A minibinder for a Campylobacter concisus relaxase domain

A phenylalanine projecting from a beta strand was the landmark of the binding site on the target, a relaxase/mobilization nuclease domain-containing protein from Campylobacter concisus. Near it lay a helix ending in a pair of leucines, and loops bearing aromatic, polar and basic side chains. All structures and binding outcomes described here came from calculation, and none was measured.

Target sequence: MLVKFLRTYTGGGLGSINYLLNERKAAGTARVIKGDENLTRAIIKGITYKQKTCFGVLSFEEKYDFLTEEQKLKIIKDFERALLGEYMLERTNVLWVEHSDKDGRLELNFLIPKR

Starting binder sequence: MSLEEESLNFSYNVRKSPGTASEELKKLEKLAKKIKKAERKGASKAKMYKIKILMMRAIIYYIMMLGDESSKKEQKRLDKIIDELFN

Structure prediction before any mutation:
Amino acid sequence: MLVKFLRTYTGGGLGSINYLLNERKAAGTARVIKGDENLTRAIIKGITYKQKTCFGVLSFEEKYDFLTEEQKLKIIKDFERALLGEYMLERTNVLWVEHSDKDGRLELNFLIPKR
Amino acid sequence: MSLEEESLNFSYNVRKSPGTASEELKKLEKLAKKIKKAERKGASKAKMYKIKILMMRAIIYYIMMLGDESSKKEQKRLDKIIDELFN
């Protein structure tokens, strides 16, 4: 498992969520695995700041079906706790999107609106 | 103080009593240089993973607490830290 923390966005945070979902949903290579897409879009729309989101990826060498749903959710839960700590964990909305468009390799993308 | 402790202290202090975005970014840059130095000196893979997760937390806390006060130049400096440590 390789962890990447990709960038702070100054453009619309909606561009990030559209990148994560729109084109790959049609091809069947992206899905929301945890969190609420509609809530995340609504939060981003309410942000007046230039930097609206934080974005990162857990990248795996294994195929998307190497892990069960429960195993993926445990990885996500453990990572969120390590990443955010006790204070931010309860104060932060995180959207998780699974990608498999690169030869079926598992990628767990996370998007954190700044509020 | 270990790099783990420095990273945790940054997150705590930026939440409780931050300086300006510029001042806190300088602290992140110093911490990033120390982490890169430890990596070049052959710190264990397990130790580096823990340090980098806590550093990523520190960066997230900076962004959440101070990101909107930062200039475009400071945002590019932060992106450089991210690229050097994580990409």
């Amino acid at each position: 498992m390789l962890v990447k923390f990709l960038r702070t966005y100054t453009g619309g945070g909606l561009g990030s969520i559209n990148y994560l979902l729109n084109e790959r949903k049609a091809a069947g290579t992206a899905r929301v695995i945890k969190g609420d897409e509609n809530l995340t879009r609504a939060i981003i729309k309410g942000i007046t700041y230039k930097q609206k989101t934080c974005f990162g990826v857990l990248s795996f060498e294994e195929k998307y079906d190497f892990l069960t749903e429960e195993q993926k959710l445990k990885i996500i839960k453990d990572f969120e706790r390590a990443l955010l700590g006790e204070y931010m964990l309860e104060r932060t909305n995180v959207l998780w999107v699974e990608h498999s468009d690169k030869d079926g390799r598992l990628e767990l993308n996370f998007l954190i609106p700044k509020r | 103080m270990s790099l783990e402790e420095e990273s945790l202290n940054f997150s705590y202090n930026v939440r409780k009593s931050p300086g300006t975005a510029s001042e806190e970014l300088k602290k992140l840059e110093k911490l990033a240089k120390k982490i890169k130095k430890a990596e070049r000196k052959g710190a264990s893979k397990a130790k580096m993973y823990k340090i980098k997760i806590l550093m990523m937390r520190a960066i997230i806390y900076y962004i959440m607490m101070l990101g909107d006060e930062s200039s475009k130049k400071e945002q590019k400096r932060l992106d450089k830290i991210i690229d050097e440590l994580f990409n």

The 87-residue minibinder engaged the site mainly through its third helix, which lay against target Phe5, Leu83, Leu84 and Met88. Its first helix reached target Tyr87, and its fourth met target Phe5 and Gln51. Each design was made from the best sequence so far, the current lead, and compared with it.

R57G, in the binder's third helix, was predicted to weaken binding greatly. Arg57 had rested against target Leu83 and Leu84 while hydrogen bonding to the backbone of Ala82. Glycine has no side chain for either job and also tends to destabilize helices, which may explain why no reliable model of the complex emerged.

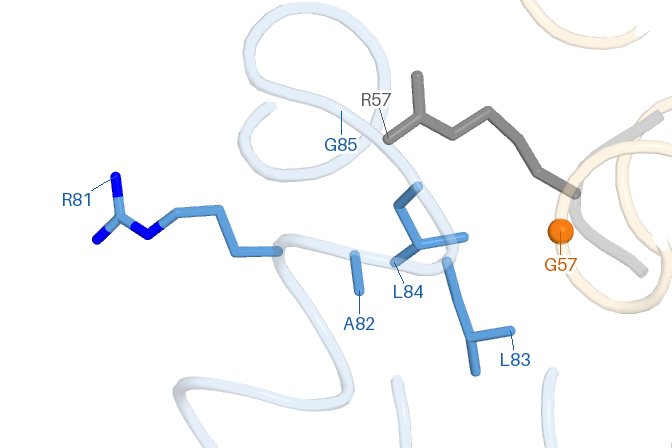
R57G beside target Ala82, Leu83 and Leu84, with the old side chain in gray, the new residue in orange and target residues in blue. These views use one predicted model apiece and draw its polar contacts as dashes; the description keeps to bonds found in a majority of the models.

The calculation strongly disfavored I63T, farther along the same helix. Binder Ile63 had touched target Thr8, Cys54 and Lys114, whereas the threonine variant could not be placed with confidence. A smaller, more polar side chain probably filled that space less well in this arrangement of the two proteins.

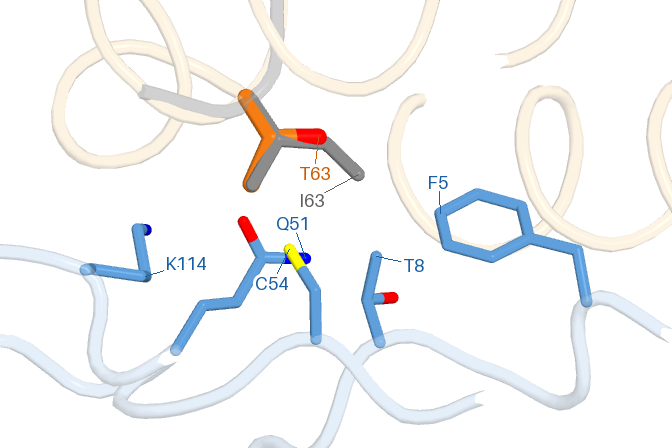
I63T, laid onto the earlier pose, near target Thr8, Cys54 and Lys114.

Q75Y, in the fourth helix, was predicted to diminish binding sharply. Binder Gln75 had lain against target Gln51, and with tyrosine the binding geometry became uncertain. A rigid ring may have been harder to fit beside this loop than a flexible amide.

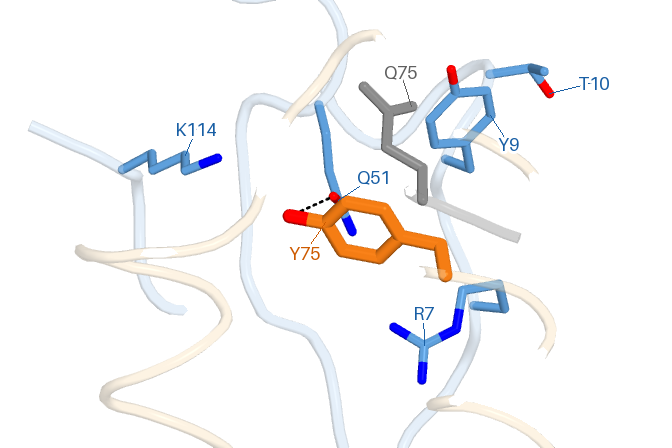
Q75Y with target Arg7, Tyr9 and Gln51.

R15K, in the first helix, was disfavored by the calculation. Lysine leaned on target Tyr87 as arginine had, and binder Tyr49 gained contact with target Val3. The contacts therefore did not explain the decline, although arginine's flat guanidinium group may suit an aromatic neighbor better than lysine's amine does.

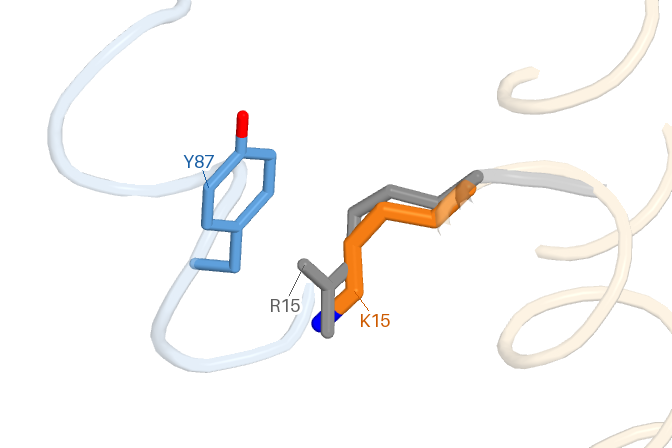
R15K next to target Tyr87.

With M56K, binding was predicted to weaken severely. Met56, in the binder's third helix, had nestled among target Val3, Phe5 and Leu83, and the lysine variant had no dependable placement. The likely cause was the cost of burying a charge among nonpolar side chains.

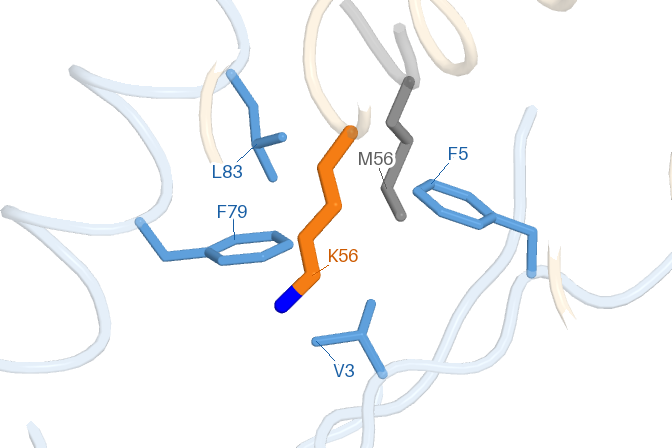
M56K among target Val3, Phe5, Phe79 and Leu83.

F86Y, at the end of the fourth helix, was predicted to boost binding, and this design became the current lead. Tyrosine kept the ring contact with target Phe5, while target Val3 exchanged binder Met56 for binder Tyr49 and Ile53. The added hydroxyl showed no hydrogen bond to the target, so the gain may have come from this nearby repacking.

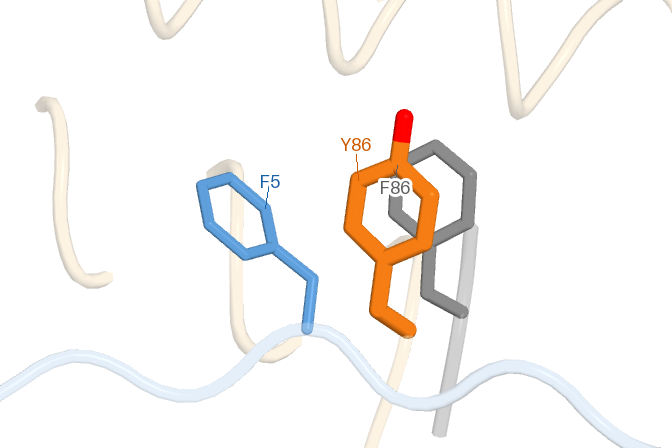
F86Y against target Phe5.

The pair R57H/Y61F, both in the third helix, was heavily disfavored by the calculation. In the current lead, Arg57 hydrogen bonded to the target backbone at Ala82 and Leu83, and Tyr61 did so at Leu84. The double mutant gave no trustworthy complex. Histidine has less reach than arginine and phenylalanine lacks a hydroxyl, so both could have lost these bonds, but this design could not separate their effects.

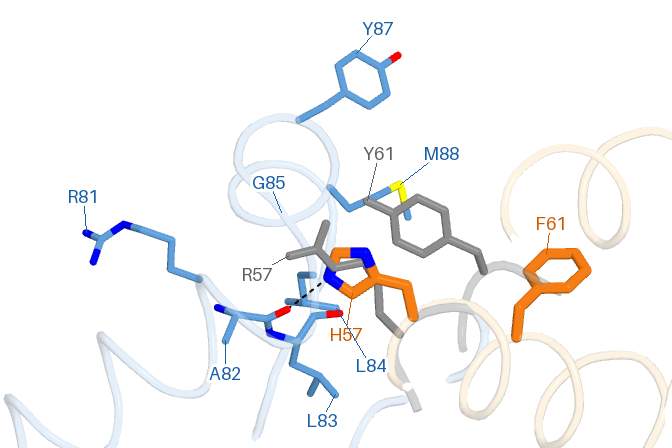
R57H/Y61F around target Ala82, Leu83, Leu84 and Met88.

Q75Y, now on the lead carrying Tyr86, was again predicted to weaken binding greatly. Here binder Gln75 had made a hydrogen bond to target Lys52, and tyrosine once more left the binder's position unresolved. The repeated result suggested that this polar loop suited the slimmer amide.

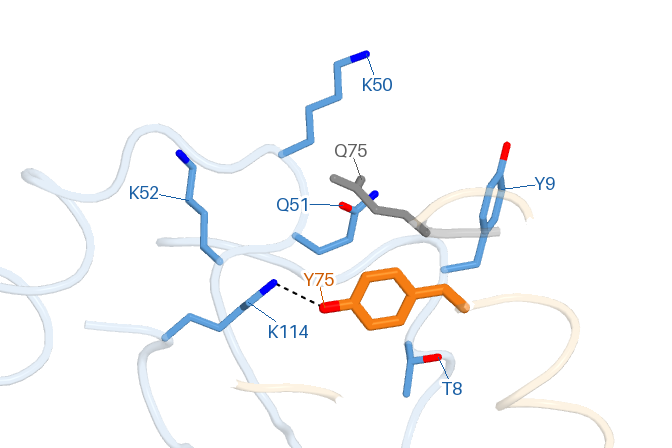
Q75Y near target Lys50, Gln51 and Lys52.

M64D/D79E was predicted to diminish binding by a wide margin. Binder Met64, in the third helix, had touched target Met88, Ile112 and Lys114, while Asp79, in the fourth, had formed a salt bridge with target Arg7. No convincing arrangement was found for the variant. A carboxylate in methionine's largely nonpolar setting seemed the harsher change, since glutamate preserves aspartate's charge, but neither mutation was tested alone.

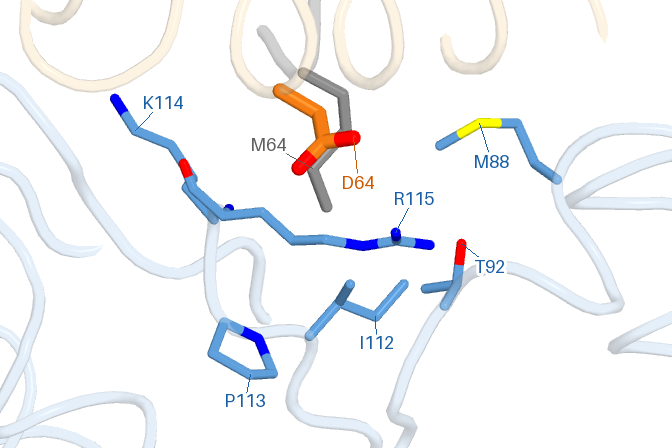
M64D, laid onto the earlier pose, near target Met88, Ile112 and Lys114.

Repeated on the Tyr86 lead, I63T was strongly disfavored by the calculation. Isoleucine had sat against target Cys54 and Lys114, and threonine again yielded no reliable complex. With the rest of this lead unchanged, the larger nonpolar side chain appeared to matter.

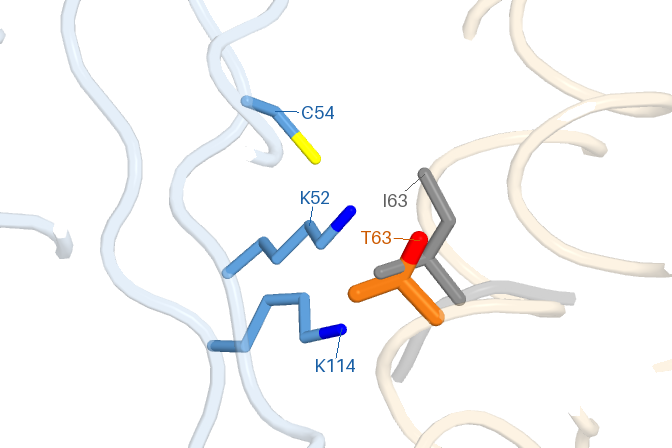
I63T, laid onto the earlier pose, beside target Lys52, Cys54 and Lys114.

N87R, at the binder's C terminus, was predicted to weaken binding. Asn87 had hydrogen bonded to the backbone of target Phe5, whereas arginine only grazed target Lys4, and binder Ile53 lost contact with target Val3. A short amide probably suited the strand better than a long cation placed near a lysine.

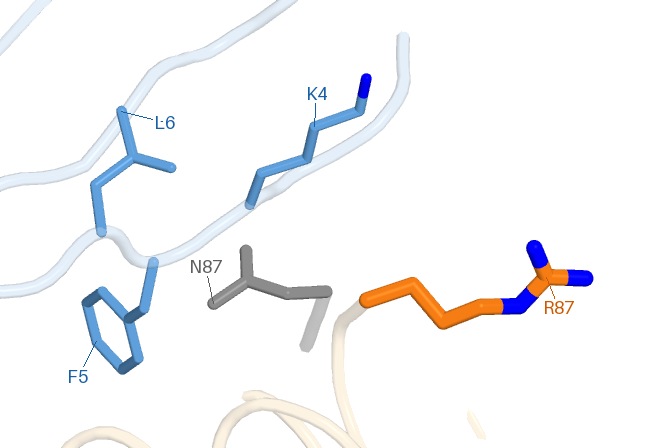
N87R alongside target Lys4, Phe5 and Leu6.

Y61F on its own was predicted to diminish binding greatly. The ring still lay against target Leu84 and Met88, but the hydrogen bond to the Leu84 backbone was gone, and binder Met64 lost its hold on target Met88 and Lys114. New contacts, from binder Arg15 to target Met88 and from binder Ile63 and Leu78 to target Tyr9, did not compensate. The hydroxyl thus seemed to fix the helix in a position that also served its neighbors.

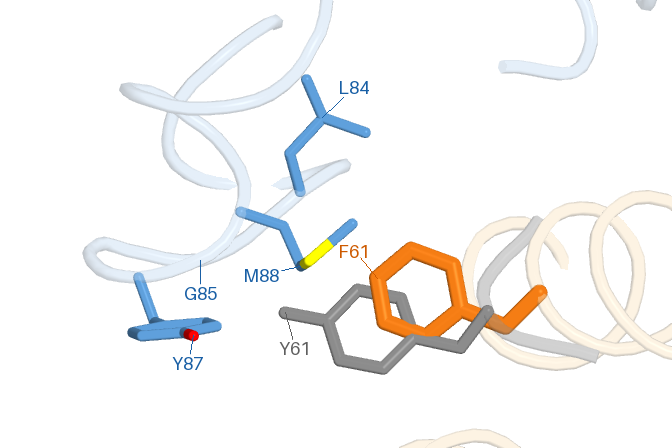
Y61F with target Leu84, Tyr87 and Met88.

The calculation heavily disfavored R57M. Methionine could in principle have mimicked binder Arg57 in lying along target Leu83 and Leu84, but its side chain cannot donate hydrogen bonds to the backbone at Ala82 and Leu83, and the variant could not be docked with confidence. Together with the glycine result, this suggested that arginine's polar tip was important. Carbonyls at the end of a helix often lack partners and readily accept such a donor.

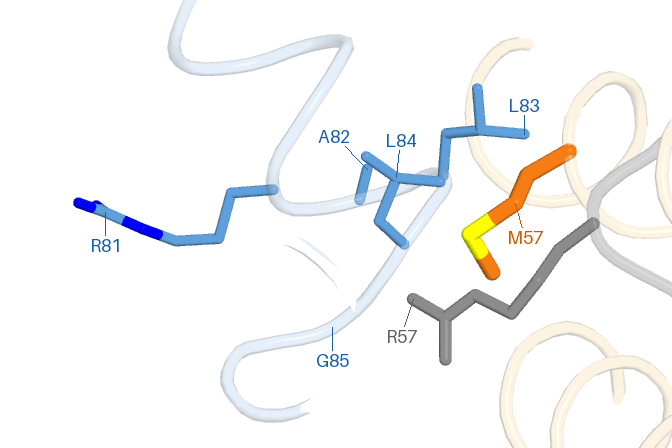
R57M beside target Ala82, Leu83 and Leu84.

D68K, a charge reversal in the third helix, was predicted to weaken binding. Binder Asp68 had made a hydrogen bond through its backbone to target Lys50, while lysine instead leaned on target Tyr49. Binder Ile60 and Met65 gained contacts with target Leu84 and Met88, respectively. These may have been outweighed by the lost bond and by placing a positive charge near target Lys50 and Arg115.

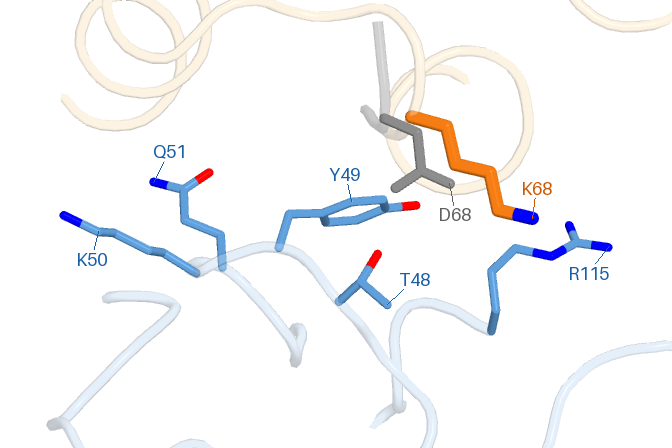
D68K near target Tyr49, Lys50 and Arg115.

For M64I, the prediction was greatly diminished binding. Isoleucine retained contact with target Met88 but no longer reached Ile112 or Lys114, although binder Met56 regained target Val3. Nonpolar character alone was apparently insufficient here, and methionine's long, unbranched chain probably reached where a shorter, branched one could not.

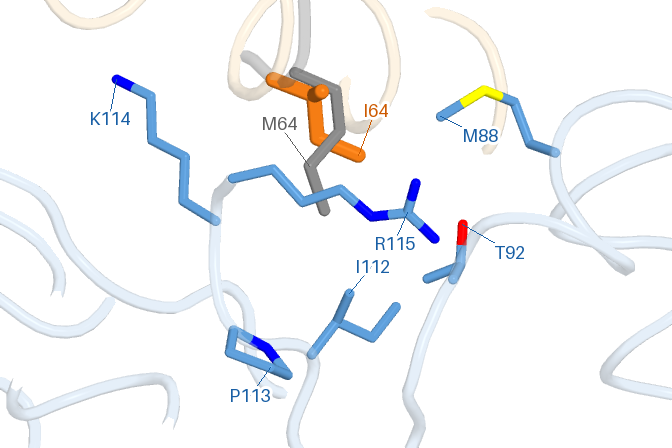
M64I among target Met88, Ile112 and Lys114.

K72M, in the fourth helix, left predicted binding essentially unchanged and was not carried forward. Neither lysine nor methionine made a persistent contact with the target, consistent with a position outside the interface.

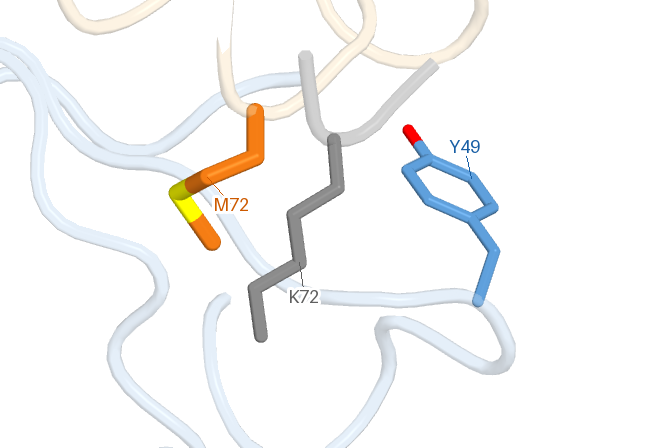
K72M with target Tyr49.

R15Y was predicted to strengthen binding and joined F86Y in the current lead. Where arginine had touched only target Tyr87, binder Tyr15 lay against Tyr87, Met88 and Arg91 and hydrogen bonded to Arg91. Binder Tyr12, Lys16 and Tyr61 also closed around target Tyr87, though binder Met64 lost contact with target Met88. A neutral ring with a polar tip plausibly matched this aromatic and basic patch better than either arginine or lysine.

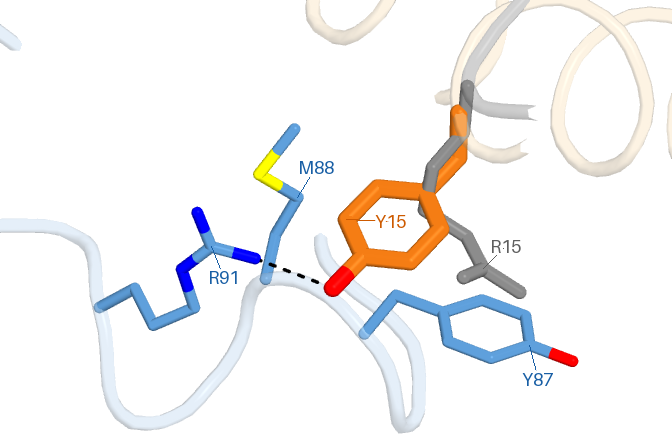
R15Y against target Tyr87, Met88 and Arg91.

Y49L/I63T, both in the binder's third helix, was strongly favored by the calculation and became the current lead. Binder Tyr49 had touched target Met1 and Val3, and leucine kept only Val3. Binder Thr63 retained target Lys114 but left Cys54 for the target's Tyr49 and Gln51. The binder as a whole shifted, its Ile53 moving from target Val3, Phe79 and Ala82 to Phe5 and Leu83, and its Met56 reaching target Cys54.

Threonine at binder position 63 had twice been strongly disfavored, so its effect appeared to depend on its surroundings. Perhaps the smaller leucine allowed a new seating in which threonine faced a more polar loop while Met56 covered the target cysteine. Neither mutation could be credited separately, since Y49L was never tested alone and the earlier I63T designs also lacked Tyr15.

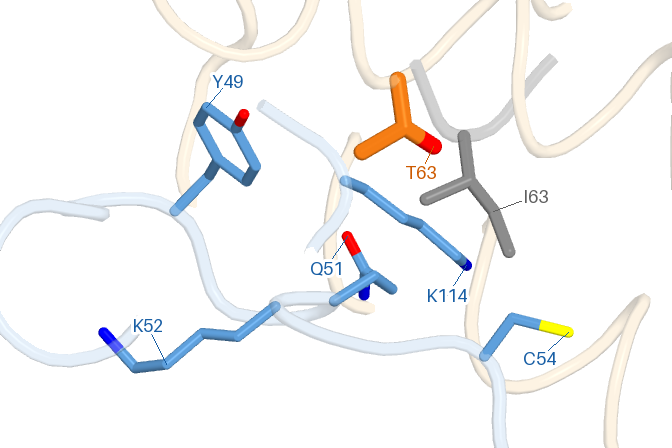
I63T with target Tyr49, Gln51, Cys54 and Lys114.

The best design overall carried R15Y/Y49L/I63T/F86Y. It was predicted to bind far more strongly than the starting binder, and its interface was modelled with confidence.

Final binder sequence: MSLEEESLNFSYNVYKSPGTASEELKKLEKLAKKIKKAERKGASKAKMLKIKILMMRAIIYYTMMLGDESSKKEQKRLDKIIDELYN

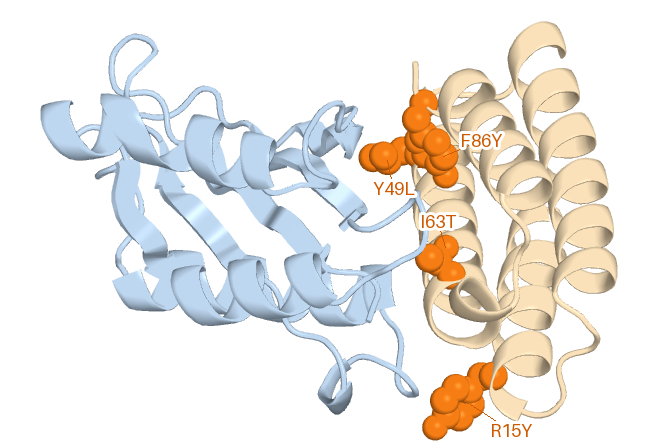
The final complex, with the target in pale blue, the binder in pale orange and the side chains changed by R15Y/Y49L/I63T/F86Y as orange spheres.

Taken together, the predictions favored a binder that covered target Phe5, Cys54, Leu83 and Leu84 with nonpolar side chains, here Ile53, Met56 and Ile60, and that offered hydrogen bonds to the target backbone from Ala82 to Leu84 through Arg57 and Tyr61. They preferred a long, flexible methionine at binder position 64, a tyrosine at 15 against target Tyr87, Met88 and Arg91, and another at 86 against target Phe5. Toward the polar rim, they favored keeping binder Asp68, Gln75 and Asn87, and in the final model binder Asp68, Asp79 and Asp83 paired with target Arg115, Lys50 and Arg7, respectively. Leucine at binder position 49 and threonine at 63 were favored as a pair.

The changes to avoid in the binder, according to the predictions, were removing the hydrogen bond donors at 57 or 61, burying a charge at 56, shortening the side chain at 64, placing a bulky ring at 75, adding positive charge at 68 or 87, and introducing threonine at 63 without the changes that accompanied it.